# Minibinder mutations against a Campylobacter jejuni filamentous hemagglutinin domain protein

The target is the filamentous hemagglutinin N-terminal domain-containing protein of Campylobacter jejuni.

Target sequence: MKKLNKLSLSLVVGSLLFTQSYALPSGGKFTHGTSGSININDKVMNITGSKTNSVIQWGGGFNIASGETVNFNGSGKNYLNIAYGSKSSHIDGTLNGGSNNIFLINPNGIVVGKDGSINANRVFLSASSIGDSEMKEFAE

Starting binder sequence: MKMYVENDLIFIDKNGNEKKKTLKVYKNPDDDGEVEIVDGNEIVASVKAKDEDELLEKAEHKANKIAMKYFLEEDPDIIKVIVTKKIRYREQ

The predicted pose of the binder on its target:
């Protein structure tokens, strides 16, 4: 019963929900005095912060579908990514942080799929939320 | 003592070895509008608010920031941290 429901739901939900929910991270905005660029070329997103520390809030969610790539450019930088909304973040493609430290926060959870990868100097994944004052402290 | 929130921090080194630390949020028995964030037996922070929902929200934000601070200060061989949240409610 519960196992059959989860298997049936996983096969259908895994095929329908995850494939239907995904396009490169969206609605990204540098906040709290940080700045930079977010450029998309086909299925590749390139993110470059102007300072050592960047705070990026993703109003449309943070997902990477299979075949998609997100690159955080620079060296030794800290990128704090905060995904809002009602849905978890699904990493089924490639996140490349290079020699940078990547922080991803989604209070609804973060799922790294079997084909997903997160590559960086250091990685912080949190299903706990963060507030305005904490983002400001990170940016400074 | 009343525990509200528990954050598990799973630290993973470059060889895949794990260690765990837990941040717990407790009501200050001497102040109804204050909770303390505890690492083992050590109080590492406190937050104040008039409303219980606001108090829990502020505590969650602060605990997650402490997790980031621990990660940044940790041994460079620690390359990943996973933070999970459990809401615990034992007494009113």
């Amino acid at each position: 019963m519960k196992k059959l429901n989860k298997l049936s739901l996983s096969l259908v939900v895994g095929s329908l929900l995850f494939t239907q929910s995904y396009a490169l991270p969206s609605g990204g905005k540098f906040t709290h005095g940080t700045s930079g660029s977010i450029n998309i070329n086909d299925k590749v997103m390139n993110i470059t912060g102007s300072k050592t520390n960047s705070v990026i809030q993703w109003g449309g969610g943070f997902n990477i579908a299979s075949g998609e790539t997100v690159n955080f450019n620079g060296s030794g930088k800290n990128y704090l990514n905060i995904a809002y909304g009602s849905k978890s973040s699904h990493i089924d493609g490639t996140l490349n942080g290079g020699s940078n430290n990547i922080f991803l926060i989604n209070p609804n959870g973060i799922v790294v799929g079997k084909d997903g990868s997160i590559n960086a100097n250091r990685v912080f994944l949190s299903a706990s939320s963060i507030g305005d004052s904490e983002m400001k402290e990170f940016a400074e | 003592m009343k525990m509200y929130v528990e954050n598990d921090l799973i630290f993973i080194d470059k060889n895949g070895n794990e260690k765990k630390k837990t941040l717990k949020v407790y009501k200050n028995p001497d102040d109804d509008g204050e909770v303390e964030i505890v690492d083992g037996n050590e109080i590492v922070a406190s937050v104040k608010a008039k409303d219980e929902d606001e108090l829990l929200e502020k505590a969650e934000h602060k605990a997650n920031k402490i997790a980031m601070k621990y990660f940044l200060e940790e041994d460079p061989d620690i390359i990943k941290v996973i933070v999970t949240k459990k809401i615990r409610y034992r007494e009113q």

All structures and effects on binding described here are computational predictions, not laboratory measurements.

## Lys65Tyr

Lys65Tyr leaves predicted affinity for the target about as it is. On the binder's first helix, Lys65 lies against target Glu134 and forms a salt bridge with Glu137. Tyrosine gives up the salt bridge but reaches target Phe138, so aromatic contact may roughly repay the lost charge pairing. The starting design remains the parent sequence.

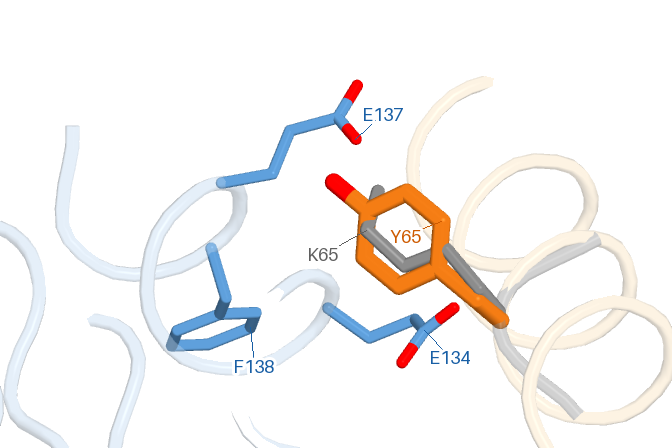
Lys65Tyr beside target Glu134, Glu137 and Phe138, with the old side chain in gray, the new one in orange and target residues in blue. The close-ups each come from a single predicted structure, whose polar contacts are dashed; the text follows the consensus of the predictions, so the two can differ.

## Lys62Asn + Ala67Leu + Asp75Glu

Computed against the parent sequence, this mutant is strongly negative for binding and is dropped. Helix position 62 still only grazes target Glu134, Leu67 meets target Phe124 as alanine does, and Glu75, in the following loop, gains a backbone hydrogen bond to target Arg122. These contacts do not explain the loss. Leucine may crowd a space suited to alanine, but no mutant isolates it.

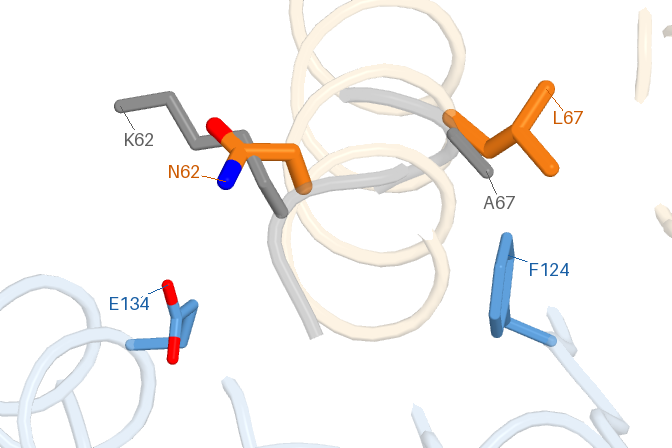
Ala67Leu and Lys62Asn with target Phe124 and Glu134.

## His61Lys + Glu74Tyr + Ile78Trp

This mutant is expected to bind far less well than the parent sequence and is not kept. His61, on the helix, hydrogen-bonds to target Ser129 and rests against the Ser129 to Gly131 loop. Lysine keeps Ile130 and Gly131 but loses Ser129. In the binder's loop, Tyr74 stays at the fringe of target Arg122 and Trp78 retains its backbone bond to it. Either the missing histidine or the added bulk could be responsible.

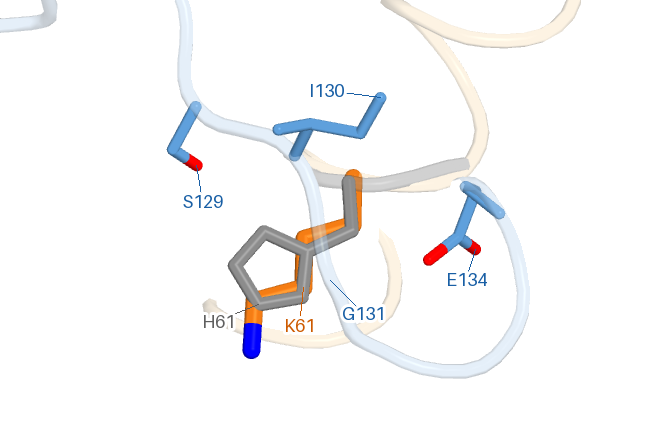
His61Lys with target Ser129, Ile130, Gly131 and Glu134.

## Asp75Gly

The predicted binding outcome for Asp75Gly, relative to the parent sequence, is a gain. Asp75 hardly reaches target Arg122, whereas glycine hydrogen-bonds to it through the backbone. Glycine allows backbone angles that other residues disfavor, which may let the loop settle against the arginine. Glu75 forms such a bond too, in a mutant that fares badly, so the bond alone guarantees nothing. The Gly75 mutant becomes the parent sequence.

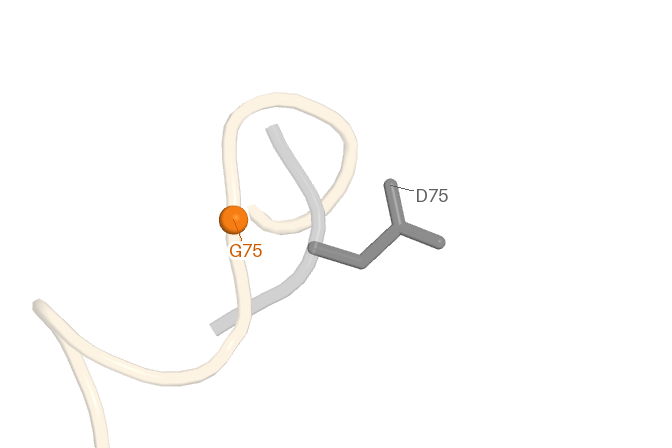
Asp75Gly, with no target residue close enough to be drawn.

## Lys65Tyr + Glu74Ala + Lys80Ala

Together, these mutations improve predicted affinity. In this parent, Lys65 touches target Glu134 and Glu137 without a salt bridge. Tyrosine adds contact with target Phe138 and a hydrogen bond to its backbone. Ala74 gains a backbone bond to target Arg122, where glutamate has no stable contact, while Ala80, on the binder's fifth strand, largely lets go of target Val123.

Binder His61 and Asn64 also gain contacts with the target's Ser129 to Gly131 loop, although some with Ser128 disappear. Lys65Tyr alone is neutral in the starting design, so the credit belongs to the combination. All three mutations enter the parent sequence.

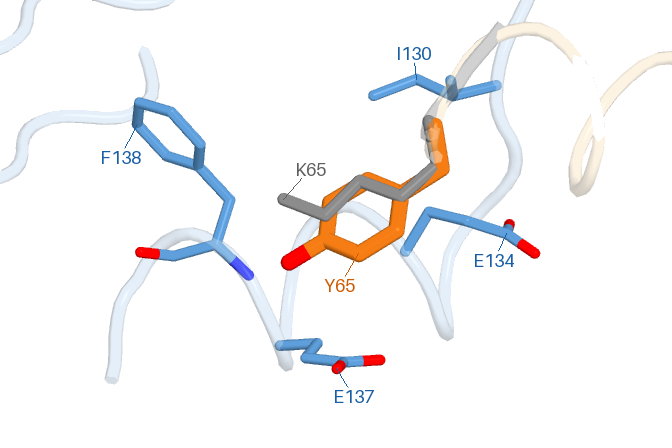
Lys65Tyr with target Ile130, Glu134, Glu137 and Phe138, with the old binder laid onto the new pose.

## Glu60Asp + Lys62Glu + Phe71Tyr

The computed effect of these helix mutations on binding is strongly negative, and the parent sequence stands. Asp60 keeps hydrogen bonding to target Ser129 and adds Ser128. Glu62 puts a negative charge near target Glu134. Tyr71 gains a bond to the backbone of target Arg122 but loses Asn101, and binder Tyr65 loses its bond to target Phe138. Charge repulsion or a hydroxyl in a largely nonpolar site could outweigh the new bonds.

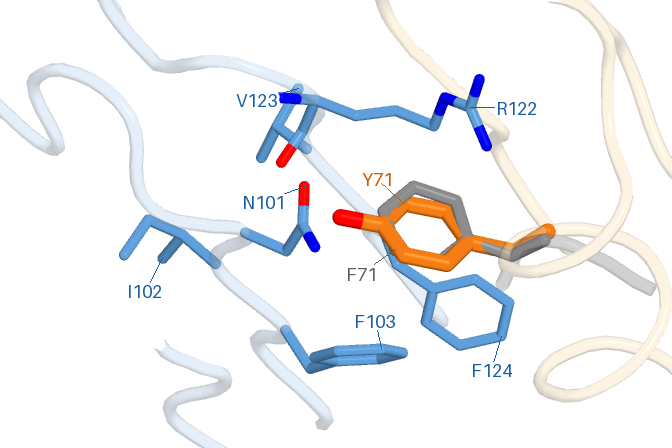
Phe71Tyr among target Asn101, Phe103, Arg122, Val123 and Phe124.

## Glu60Ser

If tested, Glu60Ser is expected to bind about as well as the parent sequence. Glutamate hydrogen-bonds to the side chain and backbone of target Ser129, while the shorter serine only brushes Ser128 and Ser129. Those bonds appear to contribute little, perhaps because water can replace them. Glu60 stays.

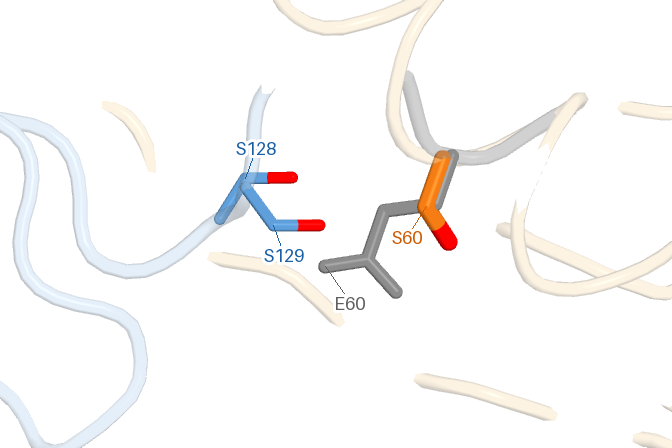
Glu60Ser near target Ser128 and Ser129.

## Phe71Val + Leu72Asp + Ile78Val

Relative to the parent sequence, the predicted binding outcome is a loss, and the mutant is set aside. Phe71 spreads over target Asn101, Phe103, Arg122, Val123 and Phe124; valine no longer reaches Asn101 or Val123. At the helix end, Asp72 gives up leucine's contact with target Phe103 and its backbone bond to Arg122. Val78 keeps its own bond to Arg122. Poorer nonpolar coverage from positions 71 and 72 is the likely cause, though their shares are unknown.

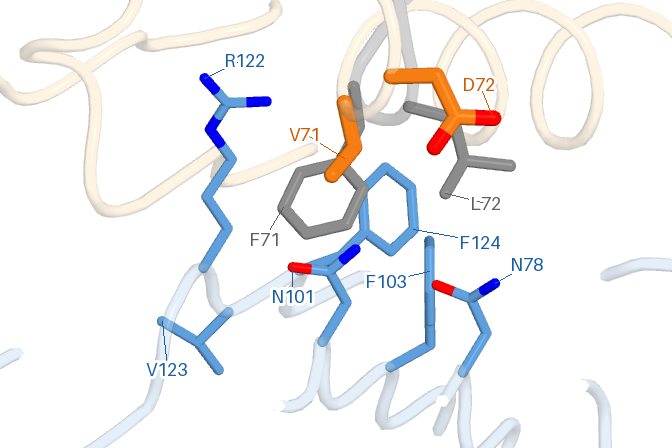
Phe71Val and Leu72Asp with target Asn101, Phe103, Arg122, Val123 and Phe124.

## Glu60Arg + Phe71Gln + Ile79Leu

This combination weakens predicted affinity and is not carried forward. Arg60 loses the hydrogen bonds to target Ser129. Gln71 bonds to the backbone of target Val123 but leaves Asn101 and Phe103. On the fifth strand, Leu79 still pairs with Val123 but loses target Leu7. Glutamine is a plausible culprit, since a polar amide is a poor substitute for a ring against the target's phenylalanines.

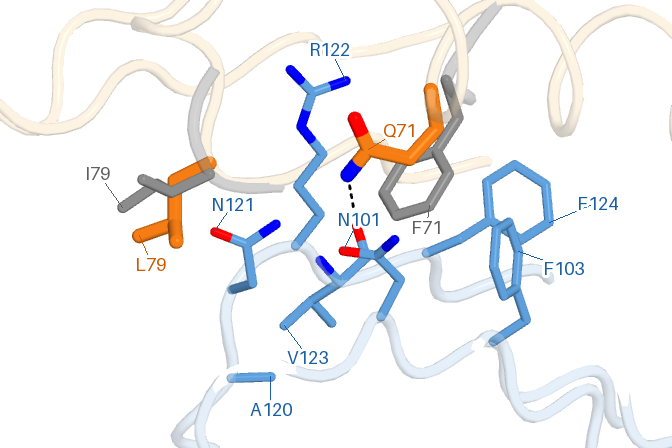
Phe71Gln and Ile79Leu with target Asn101, Phe103, Arg122, Val123 and Phe124.

## Ile12Gln + Tyr65Phe + Val83Ile

Computed against the parent sequence, this mutant is negative for binding and is dropped. Gln12, on the first strand, loses a marginal contact with target Leu9. Phe65 touches the same residues as tyrosine but lacks the hydrogen bond to the backbone of target Phe138. Ile83 preserves valine's contact with target Phe124 and Ser126 and its strand pairing. Binder Lys69 gains a salt bridge to target Glu137. The missing hydroxyl is an uncertain explanation, since Glu60Ser loses the same bond at no evident cost.

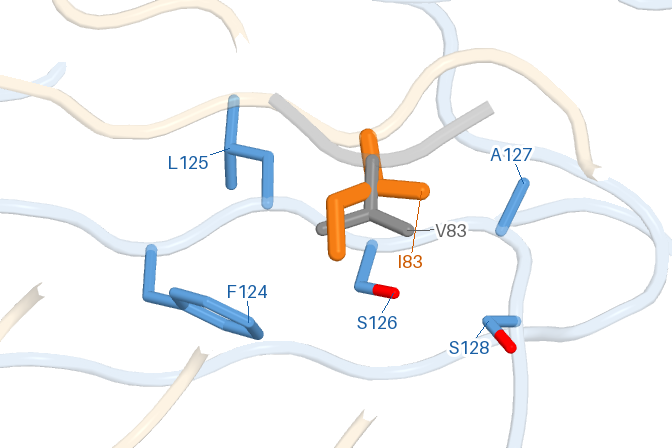
Val83Ile alongside target Phe124 through Ser128.

## Gly16Met + Met68Trp + Ile79Met

This mutant should fall far behind the parent sequence in predicted binding, and it is not kept. Met68, on the helix, sits in a nonpolar pocket formed by target Leu80, Phe103, Phe124, Ile130 and Phe138. Tryptophan loses Leu80 and Phe103 and meets Glu134 instead, while binder Tyr65 comes away from Phe138. Met16, on the second strand, picks up target Leu7 as Met79 releases it. The pattern suggests that the indole fits the pocket poorly.

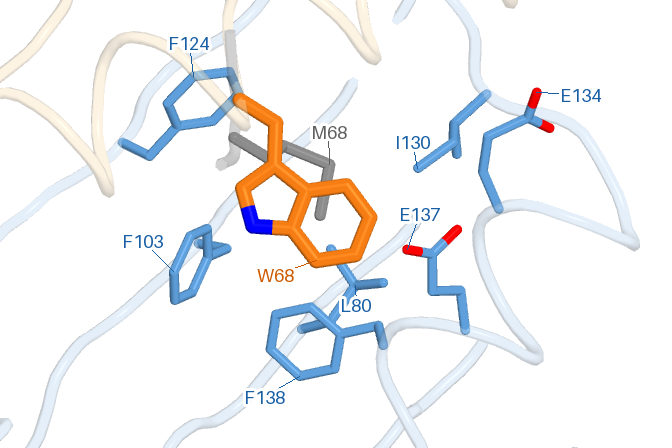
Met68Trp with target Leu80, Phe103, Phe124, Ile130, Glu134 and Phe138.

## Ala74Asp

For Ala74Asp, the modelled binding outcome is a loss against the parent sequence. Aspartate forms no salt bridge with target Arg122. Instead, the backbone bonds to that arginine from binder positions 72, 74 and 75 disappear. The loop seems to hold Arg122 through its shape, and of alanine, aspartate, glutamate and tyrosine, only alanine makes the bond at position 74. Ala74 stays.

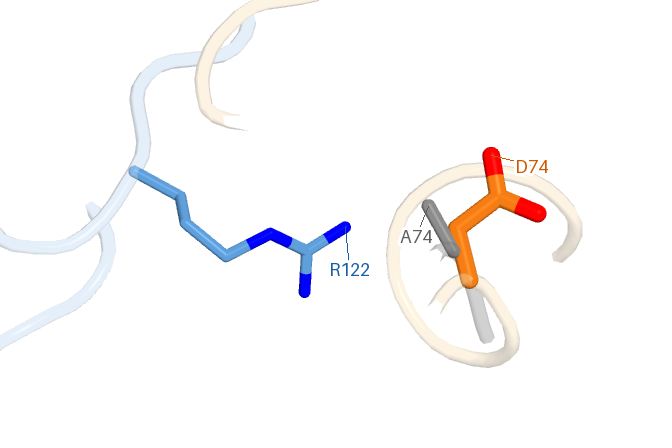
Ala74Asp near target Arg122.

## Ile78Val

Ile78Val leaves predicted affinity essentially unchanged, and Ile78 is retained. The loop's backbone bond to target Arg122 survives at this position, so the extra methyl group seems dispensable. Binder Leu72 and Ala74 lose their bonds to Arg122, but Gly75 keeps its own, unlike in Ala74Asp, which may explain the different outcomes. The result also points toward positions 71 and 72 in the earlier Val78 combination.

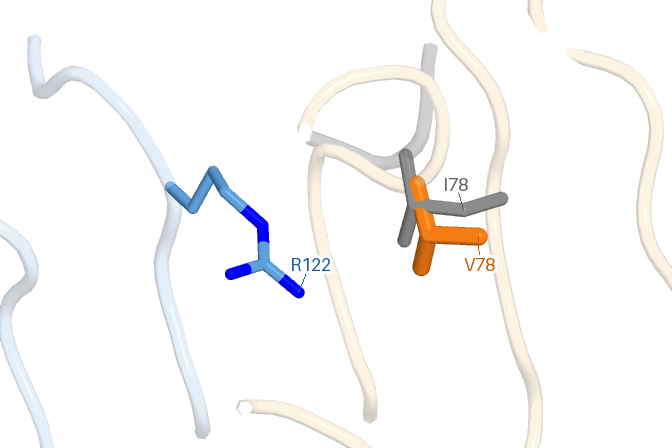
Ile78Val near target Arg122.

## Glu60Arg

Computed against the parent sequence, Glu60Arg is flat for binding and is not adopted. Like serine, arginine gives up the hydrogen bonds to target Ser129 and only skims that loop. Tolerance of a charge reversal suggests that position 60 matters little, and that the loss in the earlier Arg60 combination involves Phe71Gln or Ile79Leu.

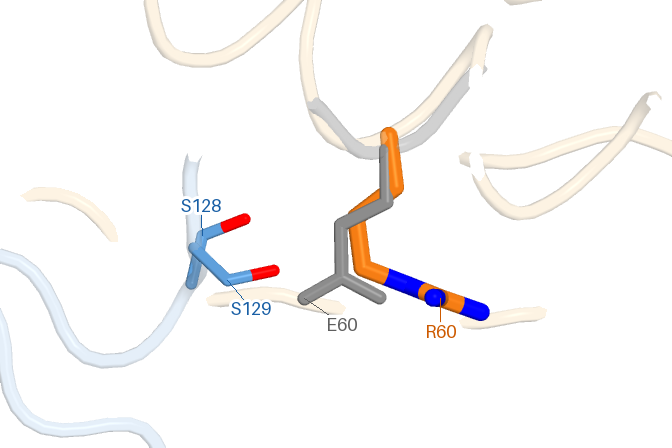
Glu60Arg near target Ser128 and Ser129.

## Met68Trp

On its own, Met68Trp is expected to bind far more weakly than the parent sequence, so Met68 stays. Tryptophan touches target Phe103, Phe124 and Phe138 but loses Leu80 and Ile130. Binder Tyr65 again leaves Phe138 and hydrogen-bonds to target Glu137. The rigid indole probably cannot settle where flexible methionine does, and it disturbs its neighbor. This mutation could by itself account for the earlier Trp68 result.

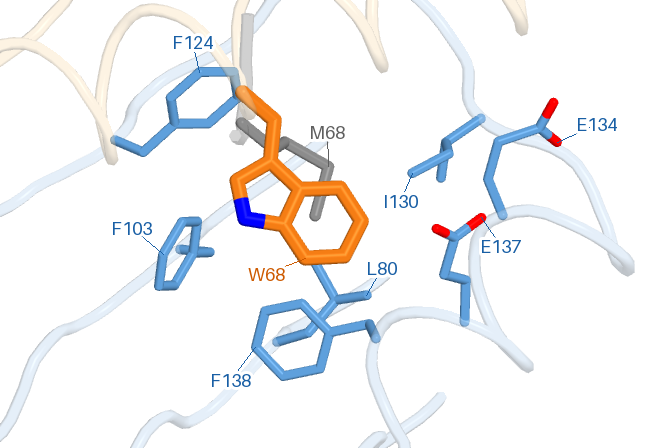
Met68Trp with target Leu80, Phe103, Phe124, Ile130 and Phe138.

## Met68Leu

The predicted binding outcome for Met68Leu is a wash, and the parent sequence is unchanged. Leucine also loses target Leu80 and Ile130 while keeping Phe103, Phe124 and Phe138, but binder Tyr65 stays on Phe138. Tryptophan's penalty therefore seems to come from bulk and shape more than from those missing pocket contacts.

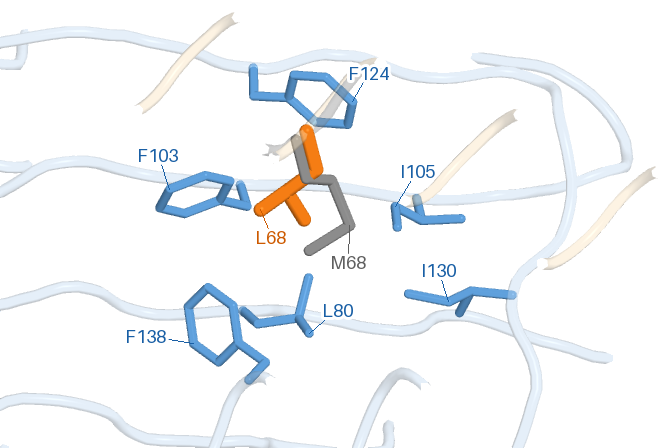
Met68Leu with target Leu80, Phe103, Phe124, Ile130 and Phe138.

## Asn15His + Glu60Lys + Ile79Val

These mutations leave predicted affinity about where it is and are not adopted. Loop position 15 has no lasting target contact with either residue. Lys60 loses the bonds to target Ser129, as serine and arginine do. Val79 releases target Leu7 but still pairs with Val123, suggesting that the backbone matters more here than side-chain reach.

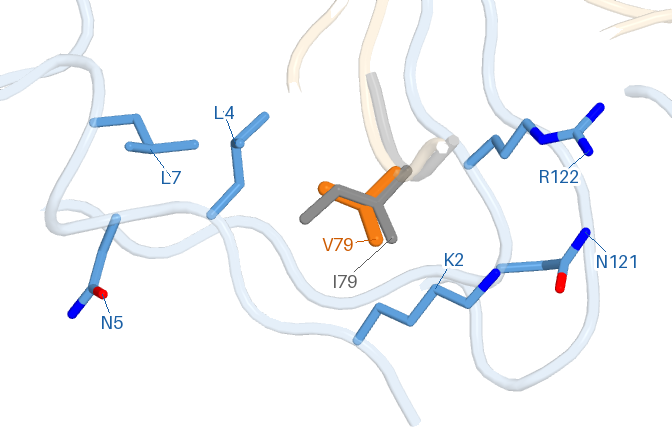
Ile79Val with target Leu7, Asn121 and Arg122.

## The final design and what the target wants

The best design carries Lys65Tyr + Glu74Ala + Asp75Gly + Lys80Ala. It is predicted to bind far better than the starting design, with a confidently modelled interface.

Final binder sequence: MKMYVENDLIFIDKNGNEKKKTLKVYKNPDDDGEVEIVDGNEIVASVKAKDEDELLEKAEHKANYIAMKYFLEAGPDIIAVIVTKKIRYREQ

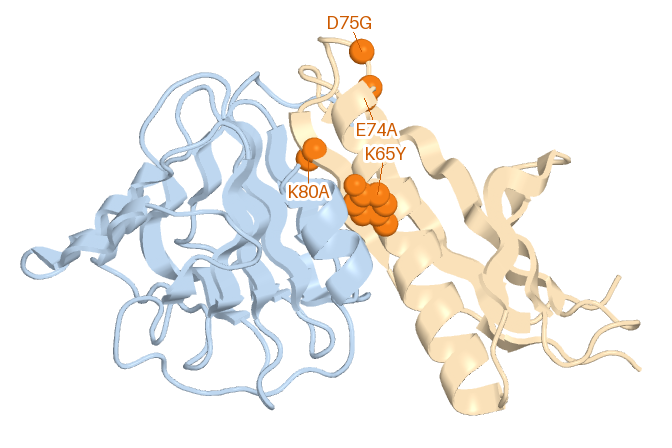
The final complex, with the target in pale blue, the binder in pale orange and side chains that differ from the start as orange spheres.

The predictions favor a binder that pairs a strand with the target's sheet and lays a helix over the adjacent nonpolar patch. Binder Ile79, Val81 and Val83 supply backbone pairing with target Val123, Leu125 and Ala127. On the helix, position 68 needs a moderately sized aliphatic side chain, methionine or leucine, against target Phe103, Phe124 and Phe138. Ala67, Phe71 and Leu72 complete the nonpolar face, and Tyr65 reaches target Phe138. His61 and Asn64 provide polar contacts along target Ser126 to Gly131. The evidence for keeping binder positions 61, 65, 67, 71 and 72 comes mainly from combined mutations, and Asn64 is never varied.

Around target Arg122, the predictions favor small, uncharged loop residues, Ala74 and Gly75, that bond through the backbone. Binder position 60 accepts serine or a positive charge, and position 78 accepts valine. The clearest things to avoid are tryptophan at 68 and aspartate at 74. More tentatively, avoid polar or smaller replacements at 71 and 72, and a negative charge at 62, near target Glu134.